# Shaping a minibinder against a carrier domain

The starting design is a helical minibinder of 94 residues, set against a carrier domain-containing protein from Micromonosporaceae.

Target sequence: MRRTRAGTVTAAQVSPPDVAAVVRAAWQEVFDTPHLADDADFFALGGSSLHAVRIIARVGEDLDLDVSVRAILETRTIRAMVSWVRAALADAGDGDRCDS

Starting design: SSEDRKILEEIEKALEKLDEEERKEQAKAKSAEEAIEIFAKYAKKEKEEIRKILGGGKVSPEEAEKKLEEIAKKEGKEAVAFILLGYEFGYIFQ

Predicted complex (target, then binder):
Amino acid sequence: MRRTRAGTVTAAQVSPPDVAAVVRAAWQEVFDTPHLADDADFFALGGSSLHAVRIIARVGEDLDLDVSVRAILETRTIRAMVSWVRAALADAGDGDRCDS
Amino acid sequence: SSEDRKILEEIEKALEKLDEEERKEQAKAKSAEEAIEIFAKYAKKEKEEIRKILGGGKVSPEEAEKKLEEIAKKEGKEAVAFILLGYEFGYIFQ
């Protein structure tokens, strides 16, 4: 289990993170399967409230992002969550882009 | 501290038990609407169980969250992030 990285990564310090890889890995780990379609519905997969919490915690940790628990209900799929996370990362960094 | 870690472990065990119950109900769900209703029911049960473990069910939701944050200062945010997210999830369905 990897718990330590060779450096803490923030959105401002590296190239755009591979959001799709992070989100997919979180779903695959929590559902314990290497085979998940990007458009498979969370609830159709048998997703529970604990599955949702674990996915959000893992994604937030890996991206150093404050991920809303609402994200699962609004996205329901890997593909939609990737889009949601990319938008959230853009908003978090956007506030500093026009800075002096 | 070992006392805070025991509390977190108790919460995790309680959440896993509720998850097993939820998964049995979710296996019977016949629609997305039914699945969401079951999800909401268990999110509320999880919040109630966390509050019960933290304060015997007599603490307000705000007091329980505060206790979790105090544990996070001692044990590190990573130790409680999962539980705090689960607690916040229960709020969505209030």

Binder helix 1 runs past the target's S48, S49 and L50 and forms a salt bridge with its R54. Helix 2 meets the target around F43, while helix 4 covers V53, V69 and L73. All structures and outcomes here are computed rather than measured, so read every effect on binding as a prediction.

## Around the target's serines

We begin with F39H and G86V. The binder's F39 nestles among target F42, F43, S48, S49, A52 and L73, while G86 grazes target V53. Would this step mature affinity? No, predicted affinity erodes sharply. The binder finds no reliable placement. Histidine may be too polar for this largely greasy site, though the added bulk of valine could also matter.

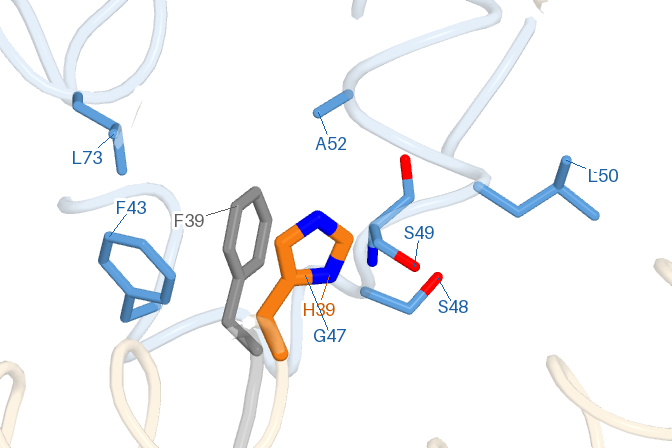
F39H, overlaid on the earlier pose near target F43, S49 and L73, with the old side chain gray, the new one orange and target residues blue. Dashes in these pictures mark polar contacts in a single prediction; the text counts only contacts that most of the models share.

The binder's E22 lies against target S48 and hydrogen-bonds to S49, including its backbone; E46 also bonds to S49. Would E22K with E46S compromise the hold? Yes, the predicted hold weakens greatly. Again the docking is uncertain. Lysine cannot accept hydrogen bonds as glutamate does, and serine may be too short to reach.

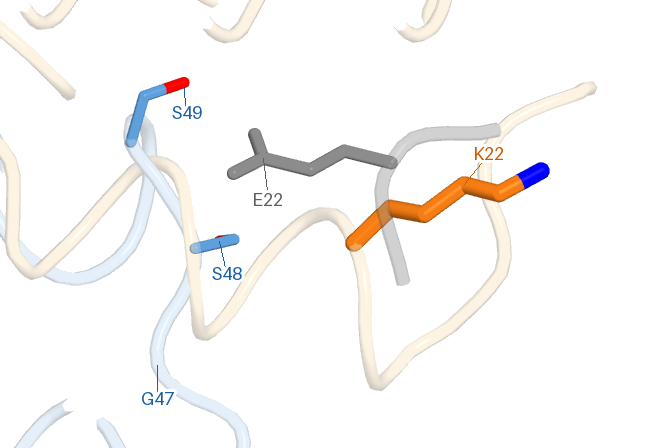
E22K, overlaid on the earlier pose beside target G47, S48 and S49.

The binder's D19 hydrogen-bonds to target S48 and touches L50. What should we expect from D19I with F39V, which replaces the ring lying against target F43? Binding is expected to diminish greatly. No trustworthy arrangement emerges, plausibly because isoleucine loses the hydrogen bond and valine underfills the ring's space.

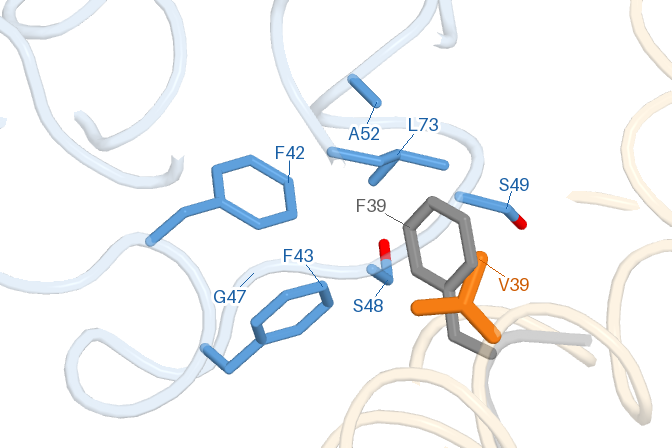
F39V with target F42, F43, A52 and L73.

## Helix 4 and its neighbors

The binder's G86 only skims target V53, and I92 rests on target V69. Would G86M with I92Q mature affinity? Yes, predicted affinity improves. M86 reaches target L50 and V53, probably filling space that glycine leaves empty. Q92 keeps V69 and adds a hydrogen bond to target R70. Either could help, and both enter the current lead.

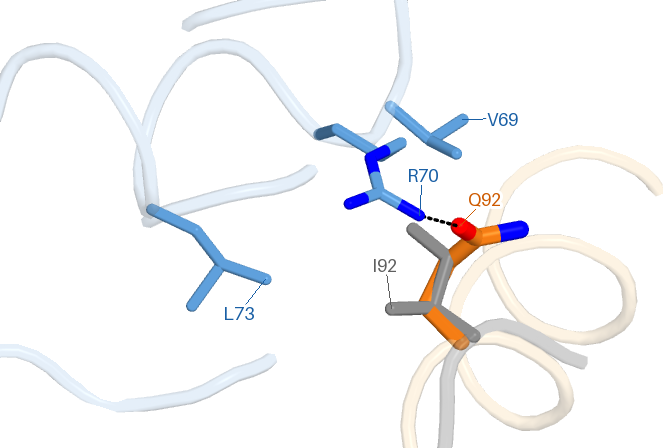
I92Q beside target V69, R70 and L73.

Would E22A with E88S loosen the hold, given that E22 bonds to target S49 and E88 just brushes target V69? Yes, the model has it loosening greatly. Neither replacement keeps a dependable contact. The lost hydrogen bonds of E22 are the likelier cause, since E88 contributes little contact here.

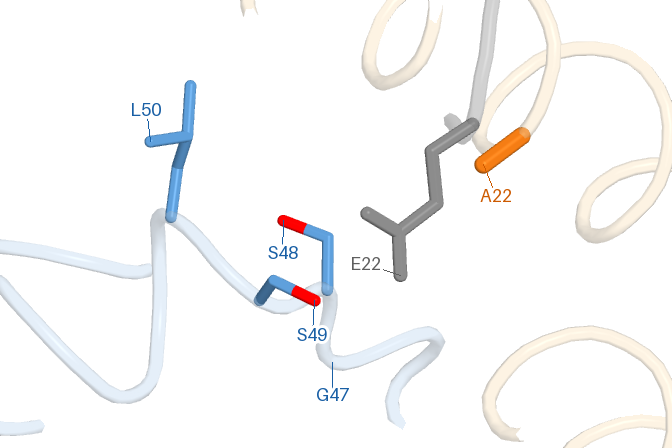
E22A near target S48, S49 and L50.

The binder's E78 has no regular partner, while F89 touches target S49, V53 and V69. What effect should E78S with F89L have? It is expected to enhance binding. L89 keeps S49 and V69, and the binder's L85 and E88 settle against V69 too. A smaller hydrophobic side chain may let the helix seat better, though removing an acidic charge could contribute. Both mutations carry forward.

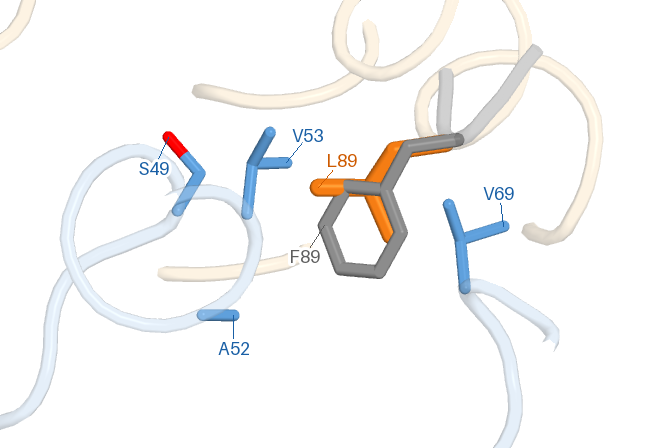
F89L among target S49, A52, V53 and V69.

## Helix 2 and the hydrophobic face

The binder's F39 still lies against target F42, F43 and A52, and E46 bonds to target S49. Is F39V with E46D an affinity-maturing change? No, predicted affinity falls steeply. The model cannot place the binder with confidence. Both side chains shrink, which may leave a gap and put the serine out of reach.

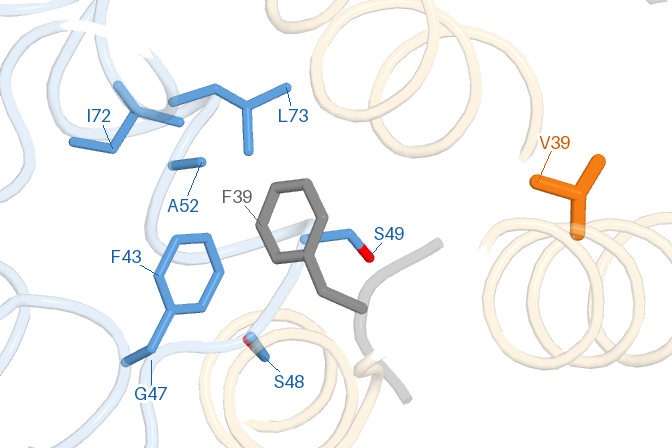
F39V, overlaid on the earlier pose near target F43, A52, I72 and L73.

Would F39W with E88D compromise the hold? F39 occupies that same site, and E88 now leans on target V69. Yes, the computed hold is far weaker. W39 reaches target I72 and L73 but gives up F42 and S48, while D88 loses V69. The site seems to favor phenylalanine's particular shape, although position 39 never changes alone.

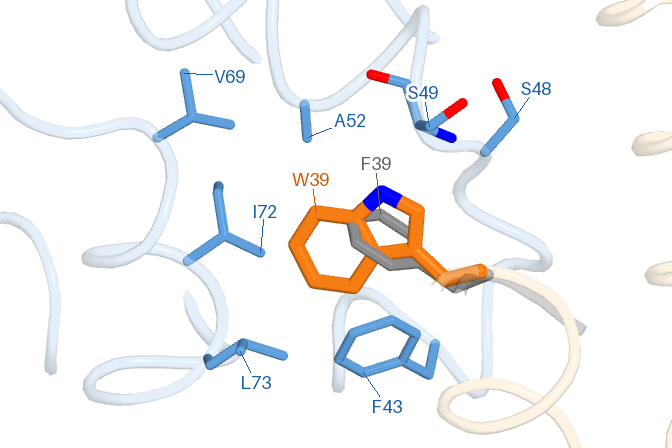
F39W among target F43, S49, I72 and L73.

The binder's A32 sits at the fringe of target D41, F43 and R76, and L85 touches target V53, A57 and V69. What do you expect from A32Y with L85K? Binding is predicted to strengthen. Y32 rests against D41. K85 keeps V53 while adding a salt bridge to target D66 and a hydrogen bond to the backbone of target V67. Lysine probably suits this boundary because its greasy stem ends in a charge. Both join the current lead.

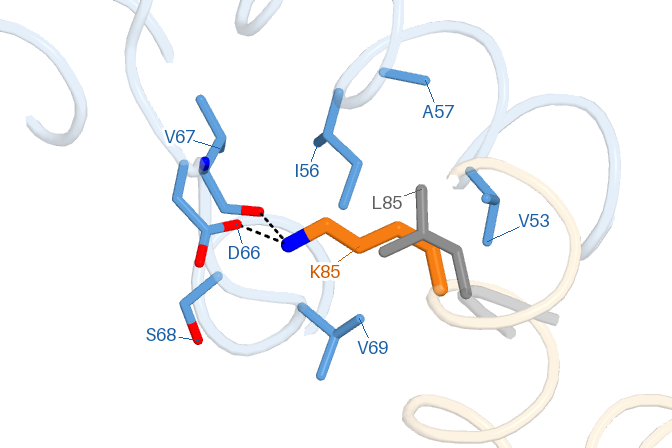
L85K near target V53, D66, V67 and V69.

The binder's A35 touches target F43, whereas P61, in helix 3, has no lasting contact. Would A35K with P61V mature affinity? No, modeled affinity erodes. K35 still meets F43, but the binder's F39 and L89 lose target I72. Replacing proline might shift the fold, though the contacts do not settle the cause.

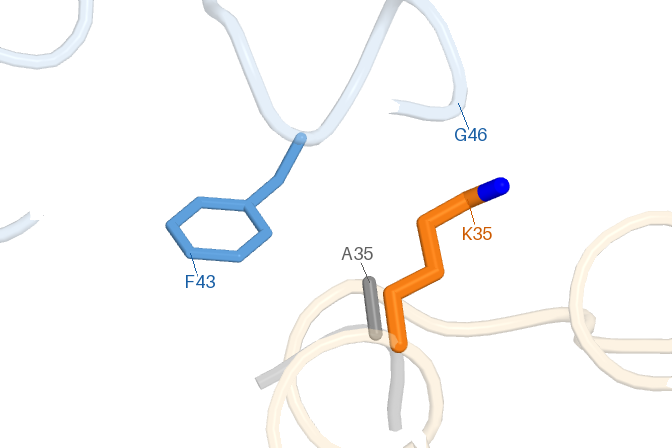
A35K beside target F43 and G46.

## Across the helices

Now take A35K, E46K, F82P and Q92L together. On the target, A35 touches F43, E46 bonds to S49, F82 covers L50, V53 and R54, and Q92 meets V69 and L73. Would the hold suffer? Unlikely; it is predicted to tighten.

K35 and K46 keep their partners, P82 touches target A57, and L92 spans target V69, R70 and L73. In helix 1, E12 and E16 gain salt bridges to target R54, and D19 bonds to the backbone of target L50. Removing the ring at 82 may free R54 for these partners, but no mutation can be credited alone. All four carry forward, including A35K, which fared differently in other company.

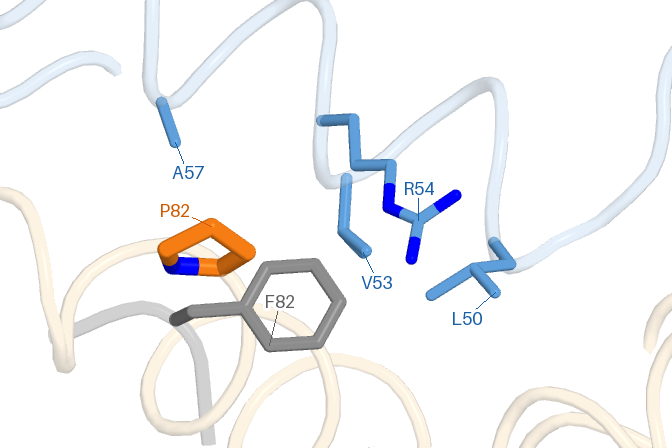
F82P near target L50, V53, R54 and A57.

On the target, the binder's Y32 now touches F43 and R76, K46 bonds to S49, E88 meets V69 and F93 meets L73. What is the expected effect of Y32L, K46R, E88I and F93Y? Binding is expected to diminish. R46 and Y93 keep their partners, but L32 trades R76 for target A44 and I88 loses V69. Helix 1 also loses its salt bridges to target R54, suggesting a shift of the whole binder.

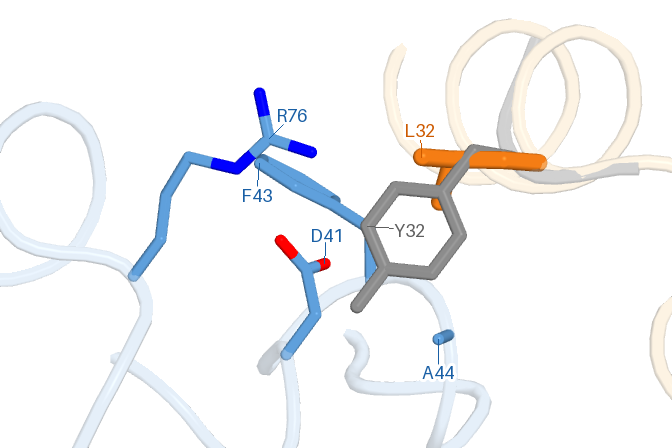
Y32L near target F43, A44 and R76, with the old binder laid onto the new pose.

The binder's E16 pairs with target R54, D19 bonds to target S48 and L50, Y32 touches target F43 and R76, and Y42 skims target S49. Would E16D, D19M, Y32D and Y42T mature affinity? No, predicted affinity drops heavily. D16 keeps its salt bridge, D32 forms one with R76, and T42 remains marginal. M19 touches L50 without the hydrogen bonds, and Y32's contact with F43 is gone; the new charge pair apparently cannot compensate.

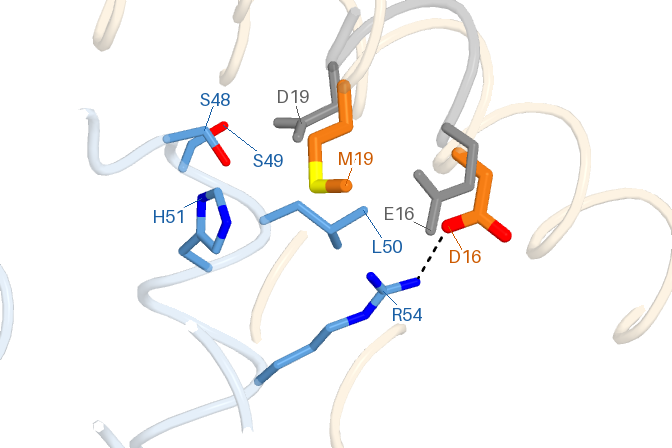
D19M and E16D near target S48, L50 and R54.

Would E22K with R23K compromise the hold? E22 bonds to target S49, while R23 only grazes target S48 and H51. Yes, the predicted loss is large. K22 turns to the backbone of target G46 and G47, abandoning S49, and K23 has no stable partner. Every replacement of E22 accompanies a large loss, which suggests that its carboxylate matters.

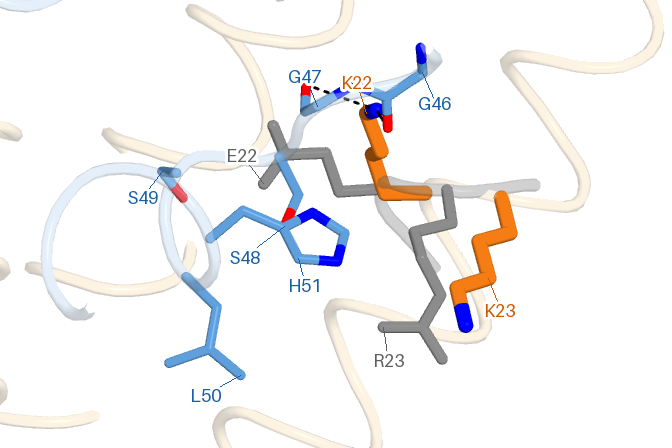
E22K and R23K beside target G46, G47, S48 and S49.

## The rim and outer surface

The binder's I36 touches target F43, and L84 makes no persistent contact. What should I36M with L84K do? We expect essentially no effect on binding. M36 keeps F43 and K84 stays clear, so one hydrophobic side chain seems to stand in for another. The current lead is unchanged.

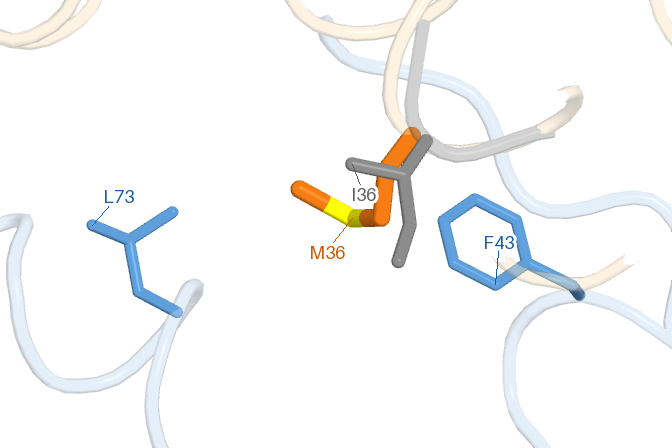
I36M with target F43 and L73.

On the target, the binder's K35 touches F43, A43 skims S49, L92 covers V69, R70 and L73, and F93 meets L73. Would K35R, A43I, L92V and F93N mature affinity? No, computed affinity erodes badly. R35 keeps F43 and I43 presses on S49, but V92 and N93 both lose touch with the target. The end of helix 4 probably needs more reach, and isoleucine may crowd the serine.

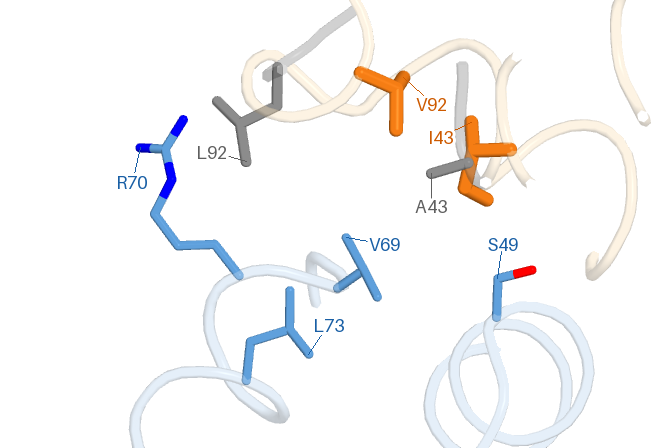
L92V and A43I with target S49, V69, R70 and L73.

Neither D4 nor R51 of the binder keeps contact with the target. Would D4A with R51K weaken the hold? Unlikely; the predicted hold stays about the same. The replacements also remain outside the interface, which probably explains the indifference. Neither is kept.

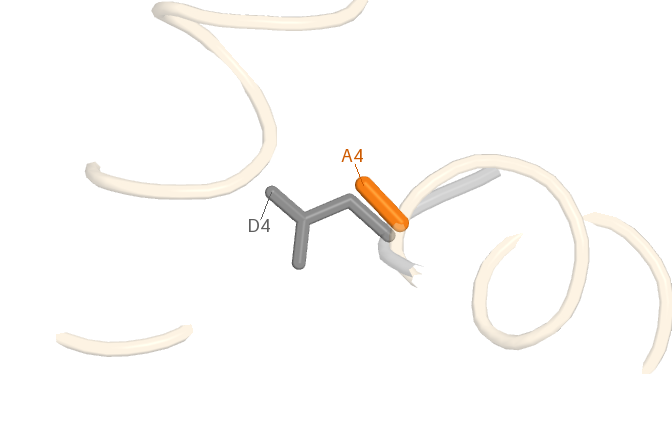
D4A, with no target residue close enough to be drawn.

The binder's A43 lies just at the edge of target S49, and F93 rests on target L73. What do we expect from A43N with F93Y? Binding is expected to diminish greatly. N43 hardly engages S49, Y93 loses L73, and the binder's K85 slips off target V69. Tyrosine kept L73 in an earlier step, so its hydroxyl is an incomplete explanation; extra bulk at 43 may contribute.

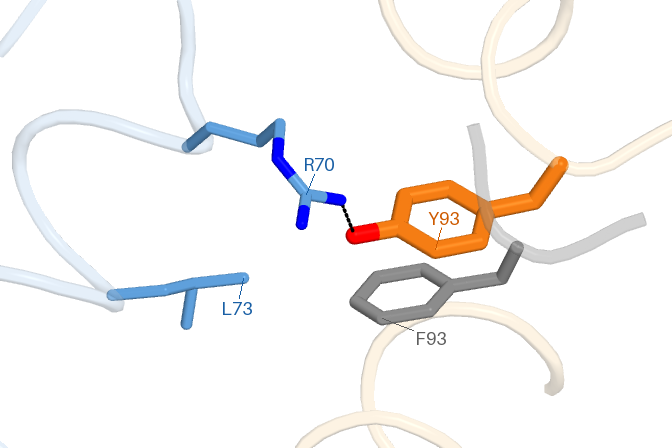
F93Y near target R70 and L73.

## What this target wants

The best design is the one formed by the step combining A35K, E46K, F82P and Q92L. It also carries A32Y, E78S, L85K, G86M and F89L. Its modeled interface is confident, and it is predicted to bind far better than the start.

Final design: SSEDRKILEEIEKALEKLDEEERKEQAKAKSYEEKIEIFAKYAKKKKEEIRKILGGGKVSPEEAEKKLEEIAKKEGKSAVAPILKMYELGYLFQ

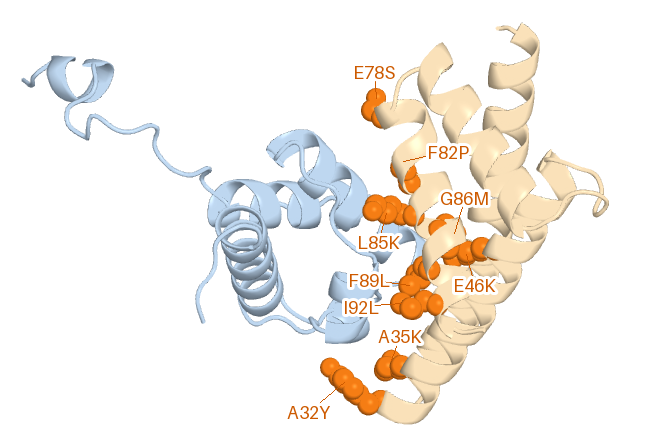
The final complex, with the target pale blue, the binder pale orange and side chains that differ from the start as orange spheres.

Because mutations come in groups, these preferences are inferences. The predictions favor acidic side chains on binder helix 1: D19 and E22 for hydrogen bonds along target S48 to L50, and E12 and E16 facing target R54. On helix 2 they favor phenylalanine at 39 against target F42, F43 and A52, with tyrosine at 32 and isoleucine or methionine at 36 beside F43. Position 46 suits a long polar side chain that reaches target S49.

On helix 4, the predictions favor M86, L89, L92 and F93 over the hydrophobic stretch from target L50 and V53 to V69 and L73. They also favor compact proline at 82, glutamate at 88 against V69, and lysine at 85 reaching target D66. They argue against replacing F39, removing the carboxylates at 19 or 22, enlarging A43, or putting short or polar side chains together at 92 and 93.